The target is the dynein axonemal assembly factor 1 homolog from Ixodidae.

Target sequence: MPITLQSNRIVKLEGLEKNRELCHLYISHNGIEQIENLENNIKLETLDLAANRIKHLKNIDHLVNIEEFWFNDNQIESFEEIEVLKHFPKLATVYLANNPIEKNPMYRRKIMMVSPTVTQIDATMCRK

Starting minibinder: ARELLERIDRLIDAGQYEEAAALFREAAKIPGMSKEDLRELRRQAFILKEQGVISPEESSNPARP

The two are predicted to dock like this:
Amino acid sequence: MPITLQSNRIVKLEGLEKNRELCHLYISHNGIEQIENLENNIKLETLDLAANRIKHLKNIDHLVNIEEFWFNDNQIESFEEIEVLKHFPKLATVYLANNPIEKNPMYRRKIMMVSPTVTQIDATMCRK
Amino acid sequence: ARELLERIDRLIDAGQYEEAAALFREAAKIPGMSKEDLRELRRQAFILKEQGVISPEESSNPARP
């Protein structure tokens, strides 16, 4: 079940508490600064928060079913934020381009170290 | 839809981004695409957005219900 809220000037992620069956959340191009209020959305396979104002990848380590992780065009700086990806055993696709962290020469290698399952980083395949 | 996605890929590989964007806009209107096809369409959307030939808004929802 998808929910599509992209480009809606949303600044606070909320209102999804009853959507326990939600698998695909598309909420890119908003003004969201914090990942929050996803406690009950354990079935998420796609989380698209691209083009928001996010600095910290917190409050998502319980989302163990994530396969696609779209966080390009945010403000993520530190490899400590990447450590969250270890909680996603099904992770296949990661977008983190256009964050400060992409400027680090170890960017792609760190993602692959943290996530043994990832096969695509941004638009470029990284395994097989 | 798959034939259209393959044509978009060939145009991207050839550096013909404006033509690829035109086909992308057609593909983005196709309902009921498979999970794999949607993933590829979103990958193409990212590439075309990075090339400046589609808007960020166009890239964020490439297929509609």
């Amino acid at each position: 079940m998808p929910i599509t809220l992209q480009s809606n000037r949303i600044v606070k992620l909320e209102g999804l508490e009853k959507n326990r069956e939600l698998c695909h959340l598309y909420i890119s191009h908003n003004g969201i600064e914090q990942i929050e209020n996803l406690e009950n959305n354990i079935k998420l396979e796609t989380l698209d928060l691209a083009a928001n104002r996010i600095k910290h990848l917190k409050n998502i380590d319980h989302l163990v079913n994530i396969e696609e992780f779209w966080f390009n065009d945010n403000q993520i700086e530190s490899f400590e934020e990447i450590e969250v990806l270890k909680h996603f055993p099904k992770l296949a696709t990661v977008y983190l381009a256009n964050n400060p962290i992409e400027k680090n020469p170890m960017y792609r290698r760190k993602i692959m170290m943290v996530s043994p399952t990832v096969t695509q980083i941004d638009a470029t395949m990284c395994r097989k | 839809a798959r034939e259209l996605l393959e044509r978009i890929d060939r145009l991207i590989d050839a550096g013909q981004y404006e033509e690829a964007a035109a086909l992308f806009r057609e593909a983005a209107k196709i309902p009921g695409m498979s999970k794999e096809d949607l993933r590829e369409l979103r990958r193409q959307a990212f590439i075309l957005k990075e090339q400046g030939v589609i808007s960020p808004e166009e890239s964020s929802n490439p297929a509609r219900p």

All structures and binding effects here come from computer prediction, and none from a laboratory measurement.

The first mutant changes the binder's third helix: R to W at position 42, R to I at 43 and E to F at 50. R42 lies against target Y26 and W70 and forms a salt bridge with D48, R43 hydrogen bonds to the backbone of target A123, and E50 hydrogen bonds to target N98 while sitting near the like-charged D73. This combination is predicted to be strongly affinity-reducing. No reliable bound arrangement emerges. Losing so many polar partners at once may be responsible, but the substitutions can't be judged separately.

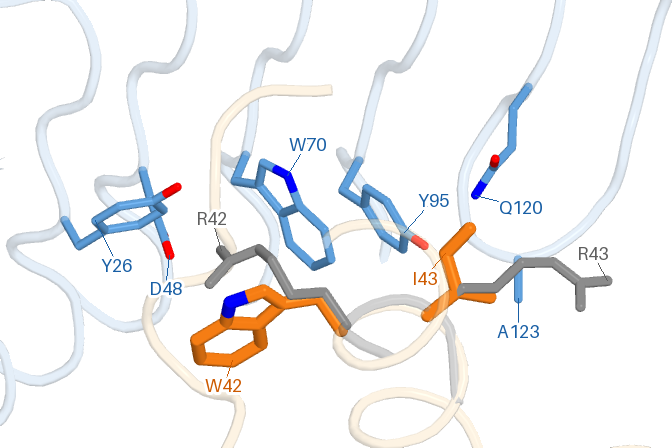
R to W at 42 and R to I at 43, laid onto the earlier pose near target Y26, D48, W70 and A123, with old side chains gray, new ones orange and target residues blue. Dashes in these pictures mark polar contacts in a single prediction; the text counts only contacts that most of the models share.

Still from the starting design, take I to K at position 47, E to D at 50 and N to L at 61. I47 rests against target A123, E50 reaches N98, and N61, in the binder's tail loop, has no lasting partner. Together these substitutions sharply reduce predicted affinity. The binder can't be placed with confidence, so there are no new contacts to explain why.

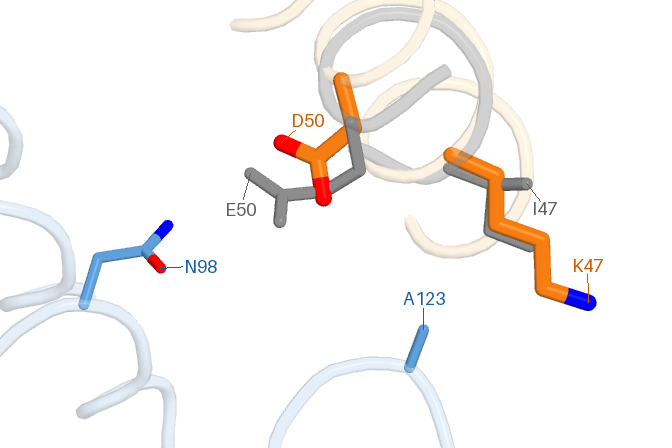
I to K at 47 and E to D at 50, with target N98 and A123.

The next mutant again has I to K at position 47, beside target A123, and E to D at 50, beside N98, now with S to A at 55, a loop residue that makes no regular contact. It would seem that this set leaves predicted affinity lower. K47 still leans on A123, but D50 loses touch with the target. Binder R43 trades its bond to the A123 backbone for contacts with target Q120 and M125, and binder E57 gains a backbone hydrogen bond to Q6. The shorter acid may not reach far enough, though it isn't tested alone.

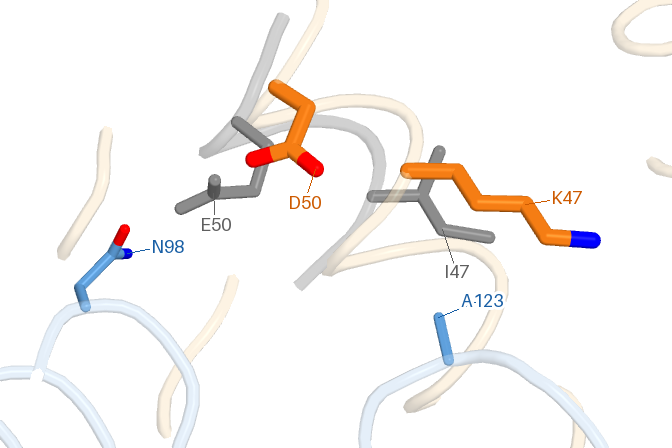
I to K at 47 and E to D at 50, beside target A123 and N98.

E to A at position 50 removes both the hydrogen bond to target N98 and the possible repulsion from D73. With this substitution, the modelled complex appears less stable than the working design, which is still the starting sequence. A50 reaches nothing, and binder R43 again loses its bond to A123. Glutamate may help seat this helix, outweighing the cost of its charge.

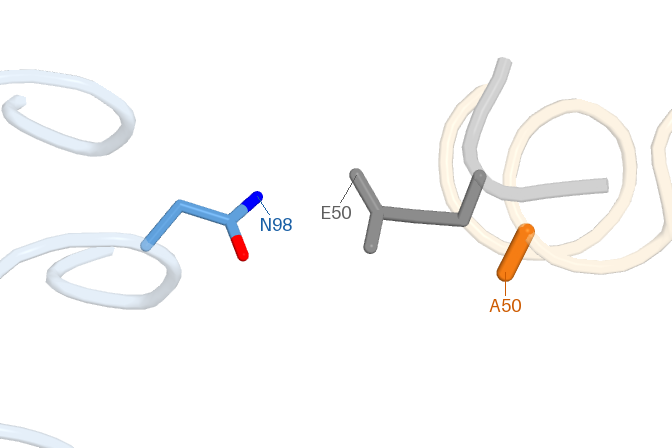
E to A at 50, with target N98.

R to L at position 43 replaces the arginine that lies against target A123 and bonds to its backbone. For the complex, this is predicted to be a strongly affinity-reducing change, and the binding position becomes uncertain. Leucine offers hydrophobic surface but no side-chain hydrogen bond donor, so arginine's polar tip probably matters.

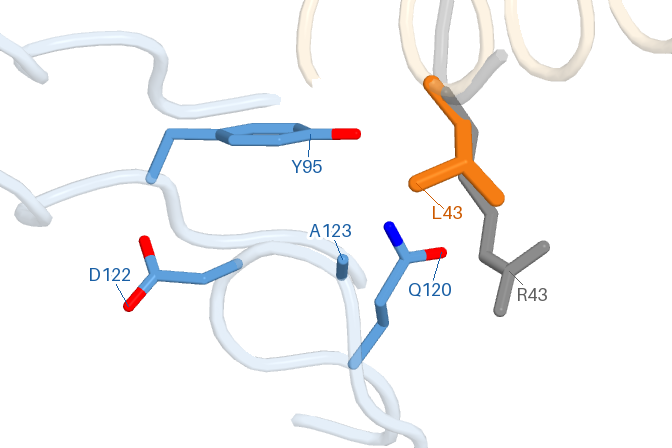
R to L at 43, among target Y95, Q120, D122 and A123.

I to T at position 8 alters a residue in the binder's first helix that doesn't engage the target. The substitution is about neutral for predicted affinity and isn't kept. T8 also stays off the interface. The salt bridge from binder R42 to target D48 disappears, which hints that it is dispensable.

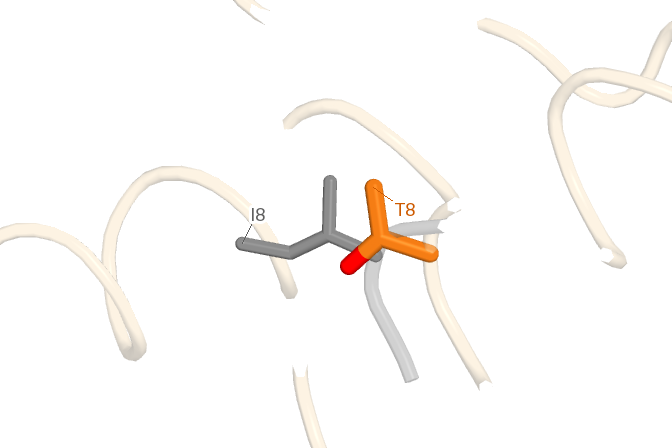
I to T at 8, with no target residue close enough to draw.

N to V at position 61 changes a tail residue with no consistent target contact. It would seem that this leaves predicted affinity higher, and the mutant becomes the working design. V61 only grazes target Y26, which explains little. A hydrophobic, beta-branched residue might restrict the tail to shapes that suit this surface.

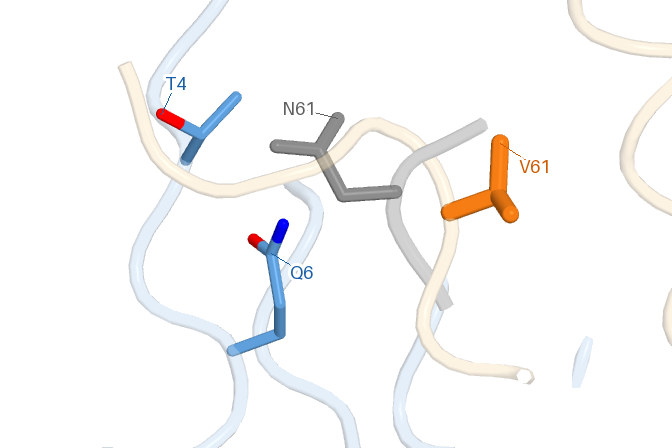
N to V at 61, near target T4 and Q6.

On that background come R to K at position 43, F to L at 46 and P to E at 62. R43 holds the backbone of target A123, F46 covers target Y95, A97 and A123, and P62 rests on target T4 and Y26. The predicted complex appears far less stable than the working design, with no trustworthy binding arrangement. Lysine has fewer ways to donate hydrogen bonds, leucine covers less surface and glutamate brings charge near an aromatic ring. Any of these could contribute.

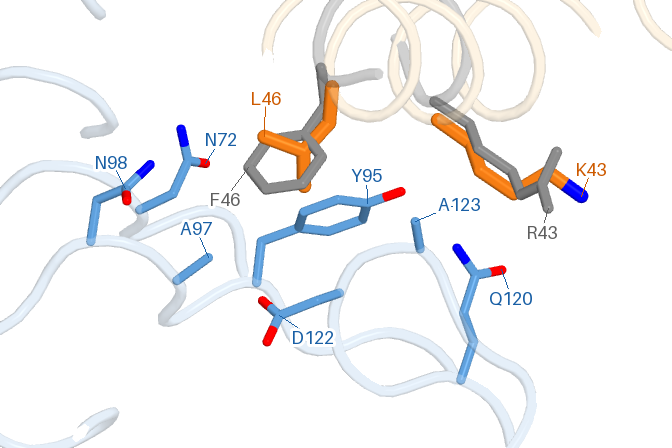
R to K at 43 and F to L at 46, with target Y95, A97, D122 and A123.

Another mutant combines I to F at position 47, E to S at 57 and S to T at 59. I47 touches target A123, while E57 brushes target S7 and H29, and S59 brushes H29. This is computed to be a strongly affinity-reducing combination, and the binder finds no well-defined placement. Phenylalanine could crowd A123, but the loop substitutions can't be ruled out.

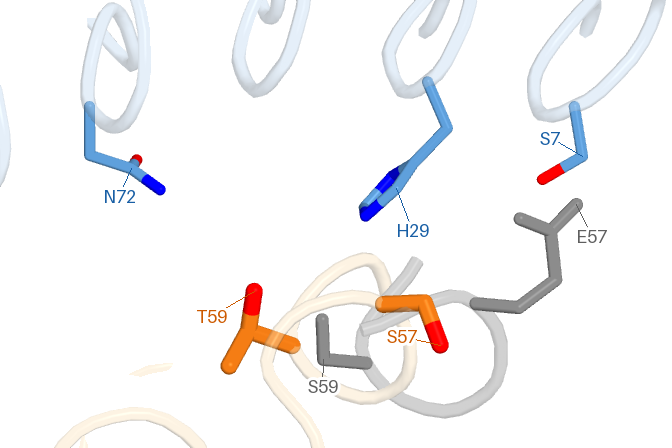
E to S at 57 and S to T at 59, near target S7, H29 and N72.

E to W at position 50 puts a large ring in place of the glutamate bonded to target N98. The substitution greatly reduces predicted affinity, leaving the bound arrangement unresolved. Since alanine also does worse here, the site seems to prefer a flexible polar side chain, and bulk may add a further penalty.

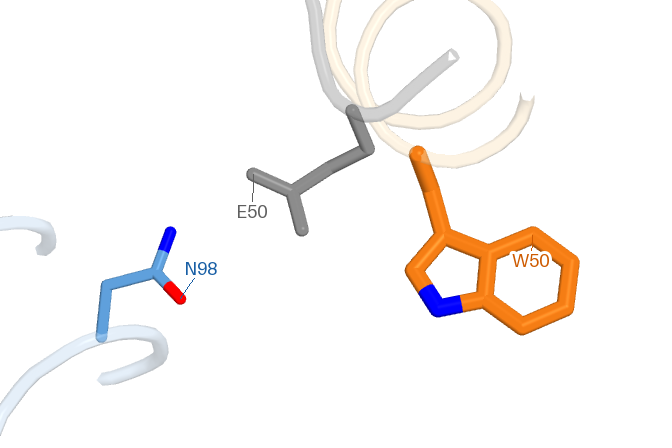
E to W at 50, next to target N98.

Now take E to A at position 6, R to K at 42 and A to S at 63. Binder E6 and A63 have no regular target partners, while R42 pairs with target D48 and lies against W70. It would seem that this trio leaves predicted affinity higher, so all three enter the working design. K42 keeps those contacts and adds target Y26, which binder L38 now meets too. S63 skims target Q6, binder S60 stops resting on Q6, and A6 stays uninvolved. Slimmer lysine may fit the aromatic surface better, though the gain belongs to the set as a whole.

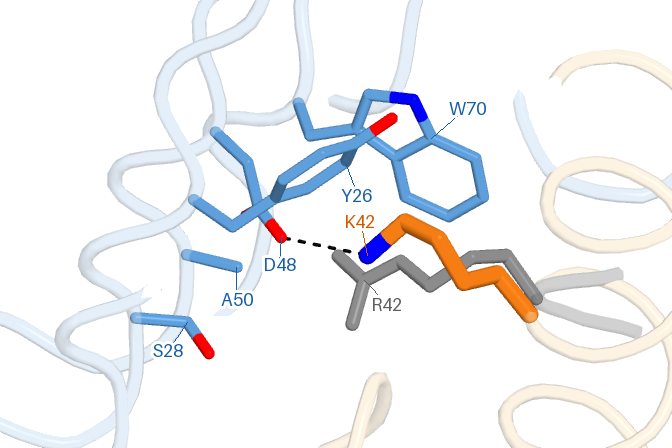
R to K at 42, with target Y26, D48 and W70.

P to V at position 62 replaces a proline that sits against target T4 and Y26 and makes a backbone hydrogen bond to Q6. Carrying valine, the modelled complex appears about as stable as the working design, so proline stays. V62 nestles against T4, Q6 and Y26 without the hydrogen bond. Either compact nonpolar side chain seems able to cover this patch.

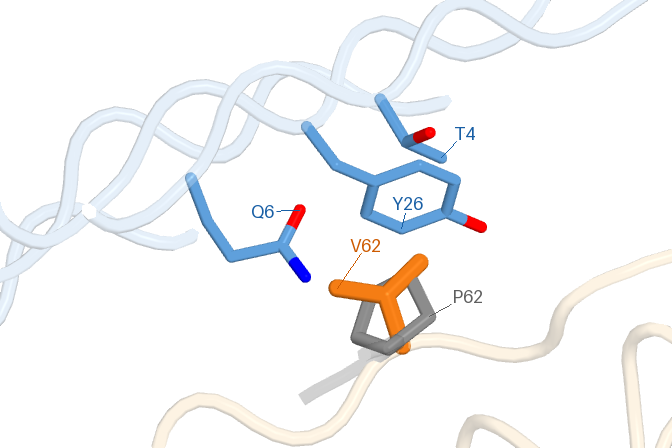
P to V at 62, with target T4, Q6 and Y26.

K to Y at position 35 changes a third-helix lysine that touches target H24 and forms salt bridges with E45 and E67. This is predicted to be a strongly affinity-reducing change, and no dependable complex forms in the model. Tyrosine can't balance those acidic side chains, which suggests that positive charge here is an anchor.

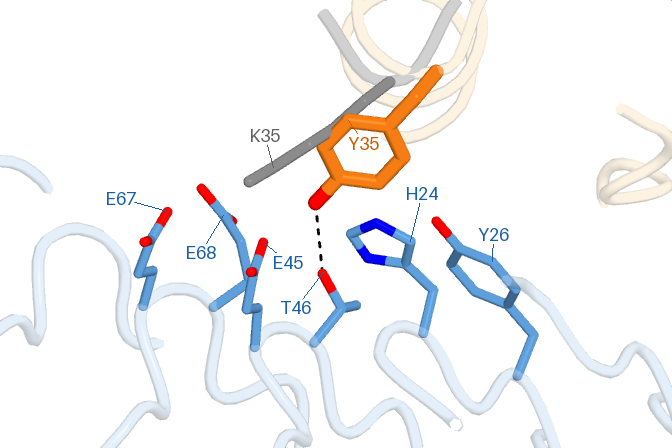
K to Y at 35, with target H24, E45 and E67.

S to E at position 60 alters a tail serine that hydrogen bonds to target S7 and lies against H29. The substitution reduces predicted affinity. E60 bonds to both S7 and H29 and touches Q6, but binder P56 loses its backbone hydrogen bond to H29. The longer side chain may gain its contacts by displacing the neighboring loop.

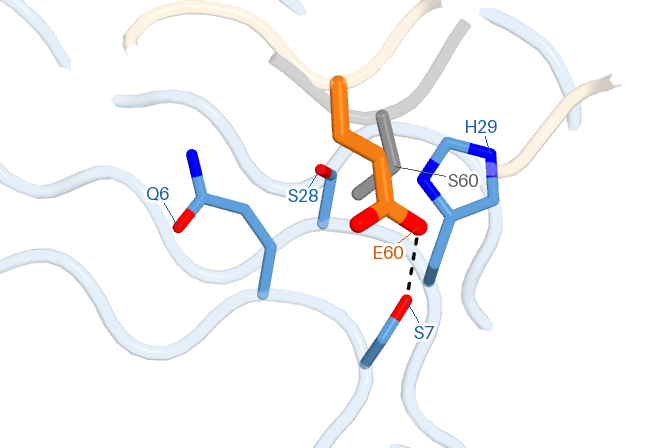
S to E at 60, with target Q6, S7 and H29.

R to S at position 43 puts a small polar residue where arginine meets the backbone of target A123. It would seem that this leaves predicted affinity much lower, and the binder's placement is in doubt. Serine can donate a hydrogen bond but is probably too short. Taken with leucine, this suggests the position needs both reach and a polar tip.

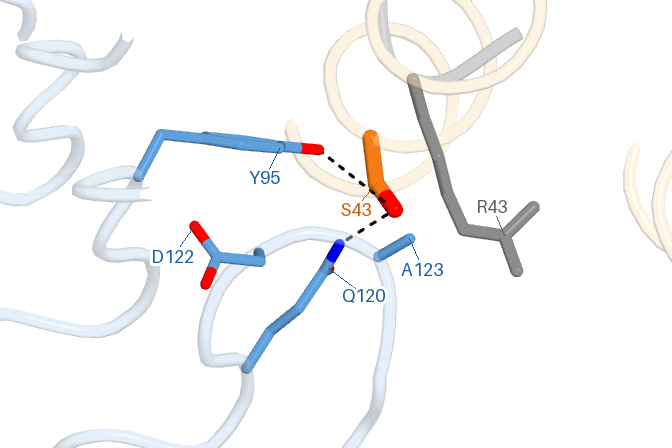
R to S at 43, with target Y95, Q120, D122 and A123.

S to P at position 60 removes the serine that contacts target S7 and H29. The predicted complex appears less stable than the working design. P60 disengages and the tail rearranges: binder P56 settles against target H29, S59 makes a backbone bond to Q6 and V61 meets T4. Meanwhile binder P62 loses its bond to Q6, and L38 leaves Y26. As with glutamate, the loop seems to sit better with a small polar residue here.

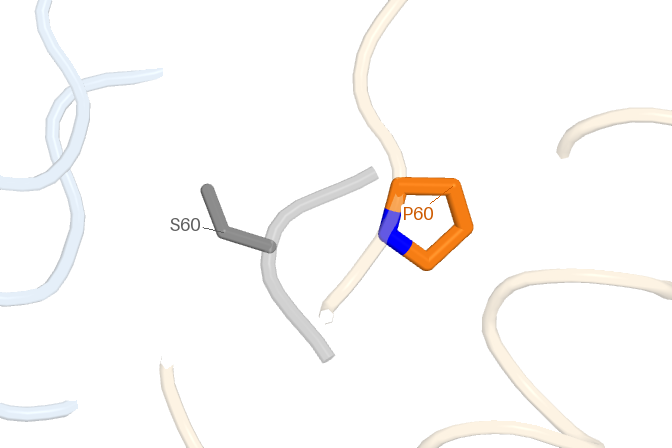
S to P at 60, with the old binder laid onto the new pose and no target residue close enough to draw.

K to V at position 49 replaces a third-helix lysine that forms a salt bridge with target D73. This is predicted to be an affinity-enhancing change, and it joins the working design. V49 itself has no persistent contact. Binder K42 moves from target Y26 and D48 to lie against Y95 and hydrogen bond to N72, while binder E50 lets go of N98. Releasing the salt bridge may let the helix settle differently. The N98 bond apparently isn't essential, so it may not fully explain the earlier losses at position 50.

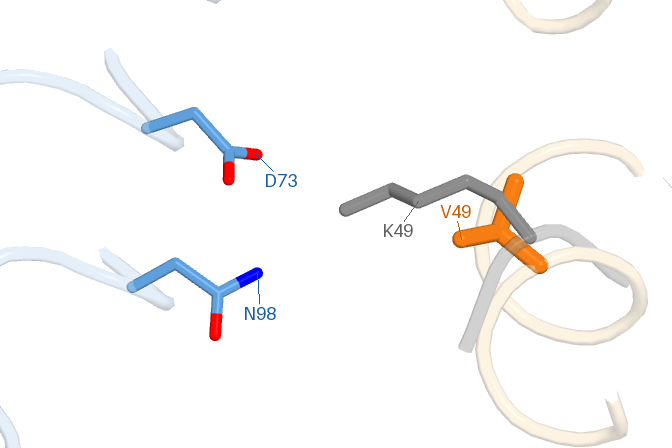
K to V at 49, with target D73 and N98.

In the tail, try P to H at position 56, V back to N at 61 and S to I at 63. P56 makes a backbone hydrogen bond to target H29, V61 lightly touches target W70, and S63 lightly touches Q6. These substitutions reduce predicted affinity and are dropped. H56 loses the H29 bond and only brushes target D73, while N61 grazes Q6 and S7. I63 gains a backbone bond to Q6 and lies against Y26 and W70. Those gains apparently don't offset the changes at 56 and 61, though the separate effects are unknown.

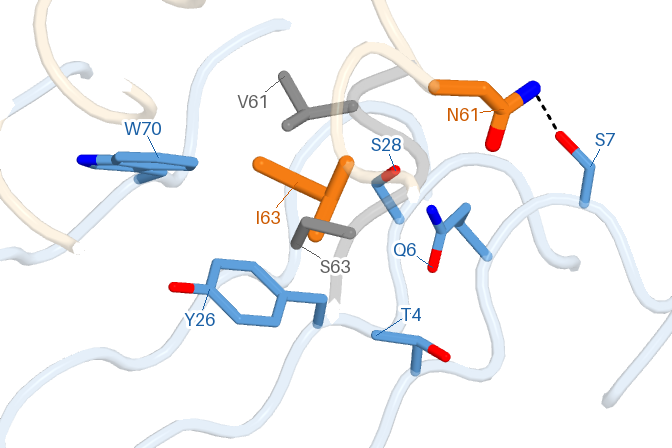
V to N at 61 and S to I at 63, with target Q6, S7, Y26 and W70.

The best design overall carries E to A at 6, R to K at 42, K to V at 49, N to V at 61 and A to S at 63. It is predicted to bind far better than the starting design, with a confidently modelled interface.

Final sequence: ARELLARIDRLIDAGQYEEAAALFREAAKIPGMSKEDLRELKRQAFILVEQGVISPEESSVPSRP

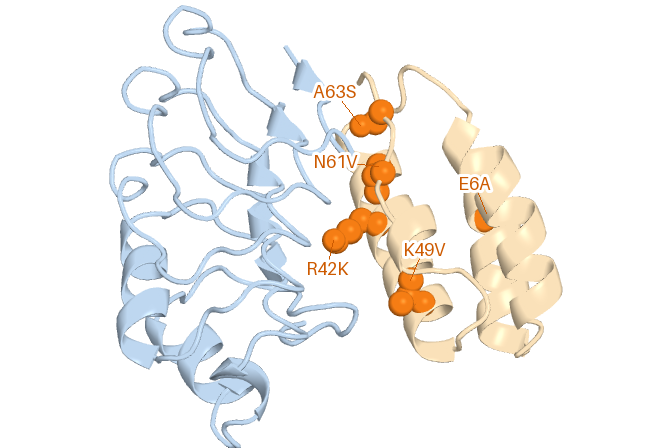
The whole final complex, with the target pale blue, the binder pale orange and side chains that differ from the start as orange spheres.

For this target, the predictions favor a helix with basic side chains facing the acidic patch: binder K35 against target E45 and E67, and R39 against E68, although R39 is never varied. They favor arginine at 43 to reach the A123 backbone, and accommodate lysine at 42 across target W70 and Y95 with its tip at N72. Hydrophobic binder residues complete the face, with L38 on target Y26, F46 over Y95, A97, D122 and A123, and I47 on A123, though none is changed in isolation. Glutamate is preferred at 50, and valine beats lysine at 49 despite the lost salt bridge.

In the tail, the predictions favor keeping P56's backbone bond to target H29, serine at 60 for target Q6 and S7, valine at 61 and a compact nonpolar residue at 62. They argue against removing the charge at 35, using a short or purely hydrophobic side chain at 43, putting a bulky ring at 50, and adding tail contacts that disturb the ones already there.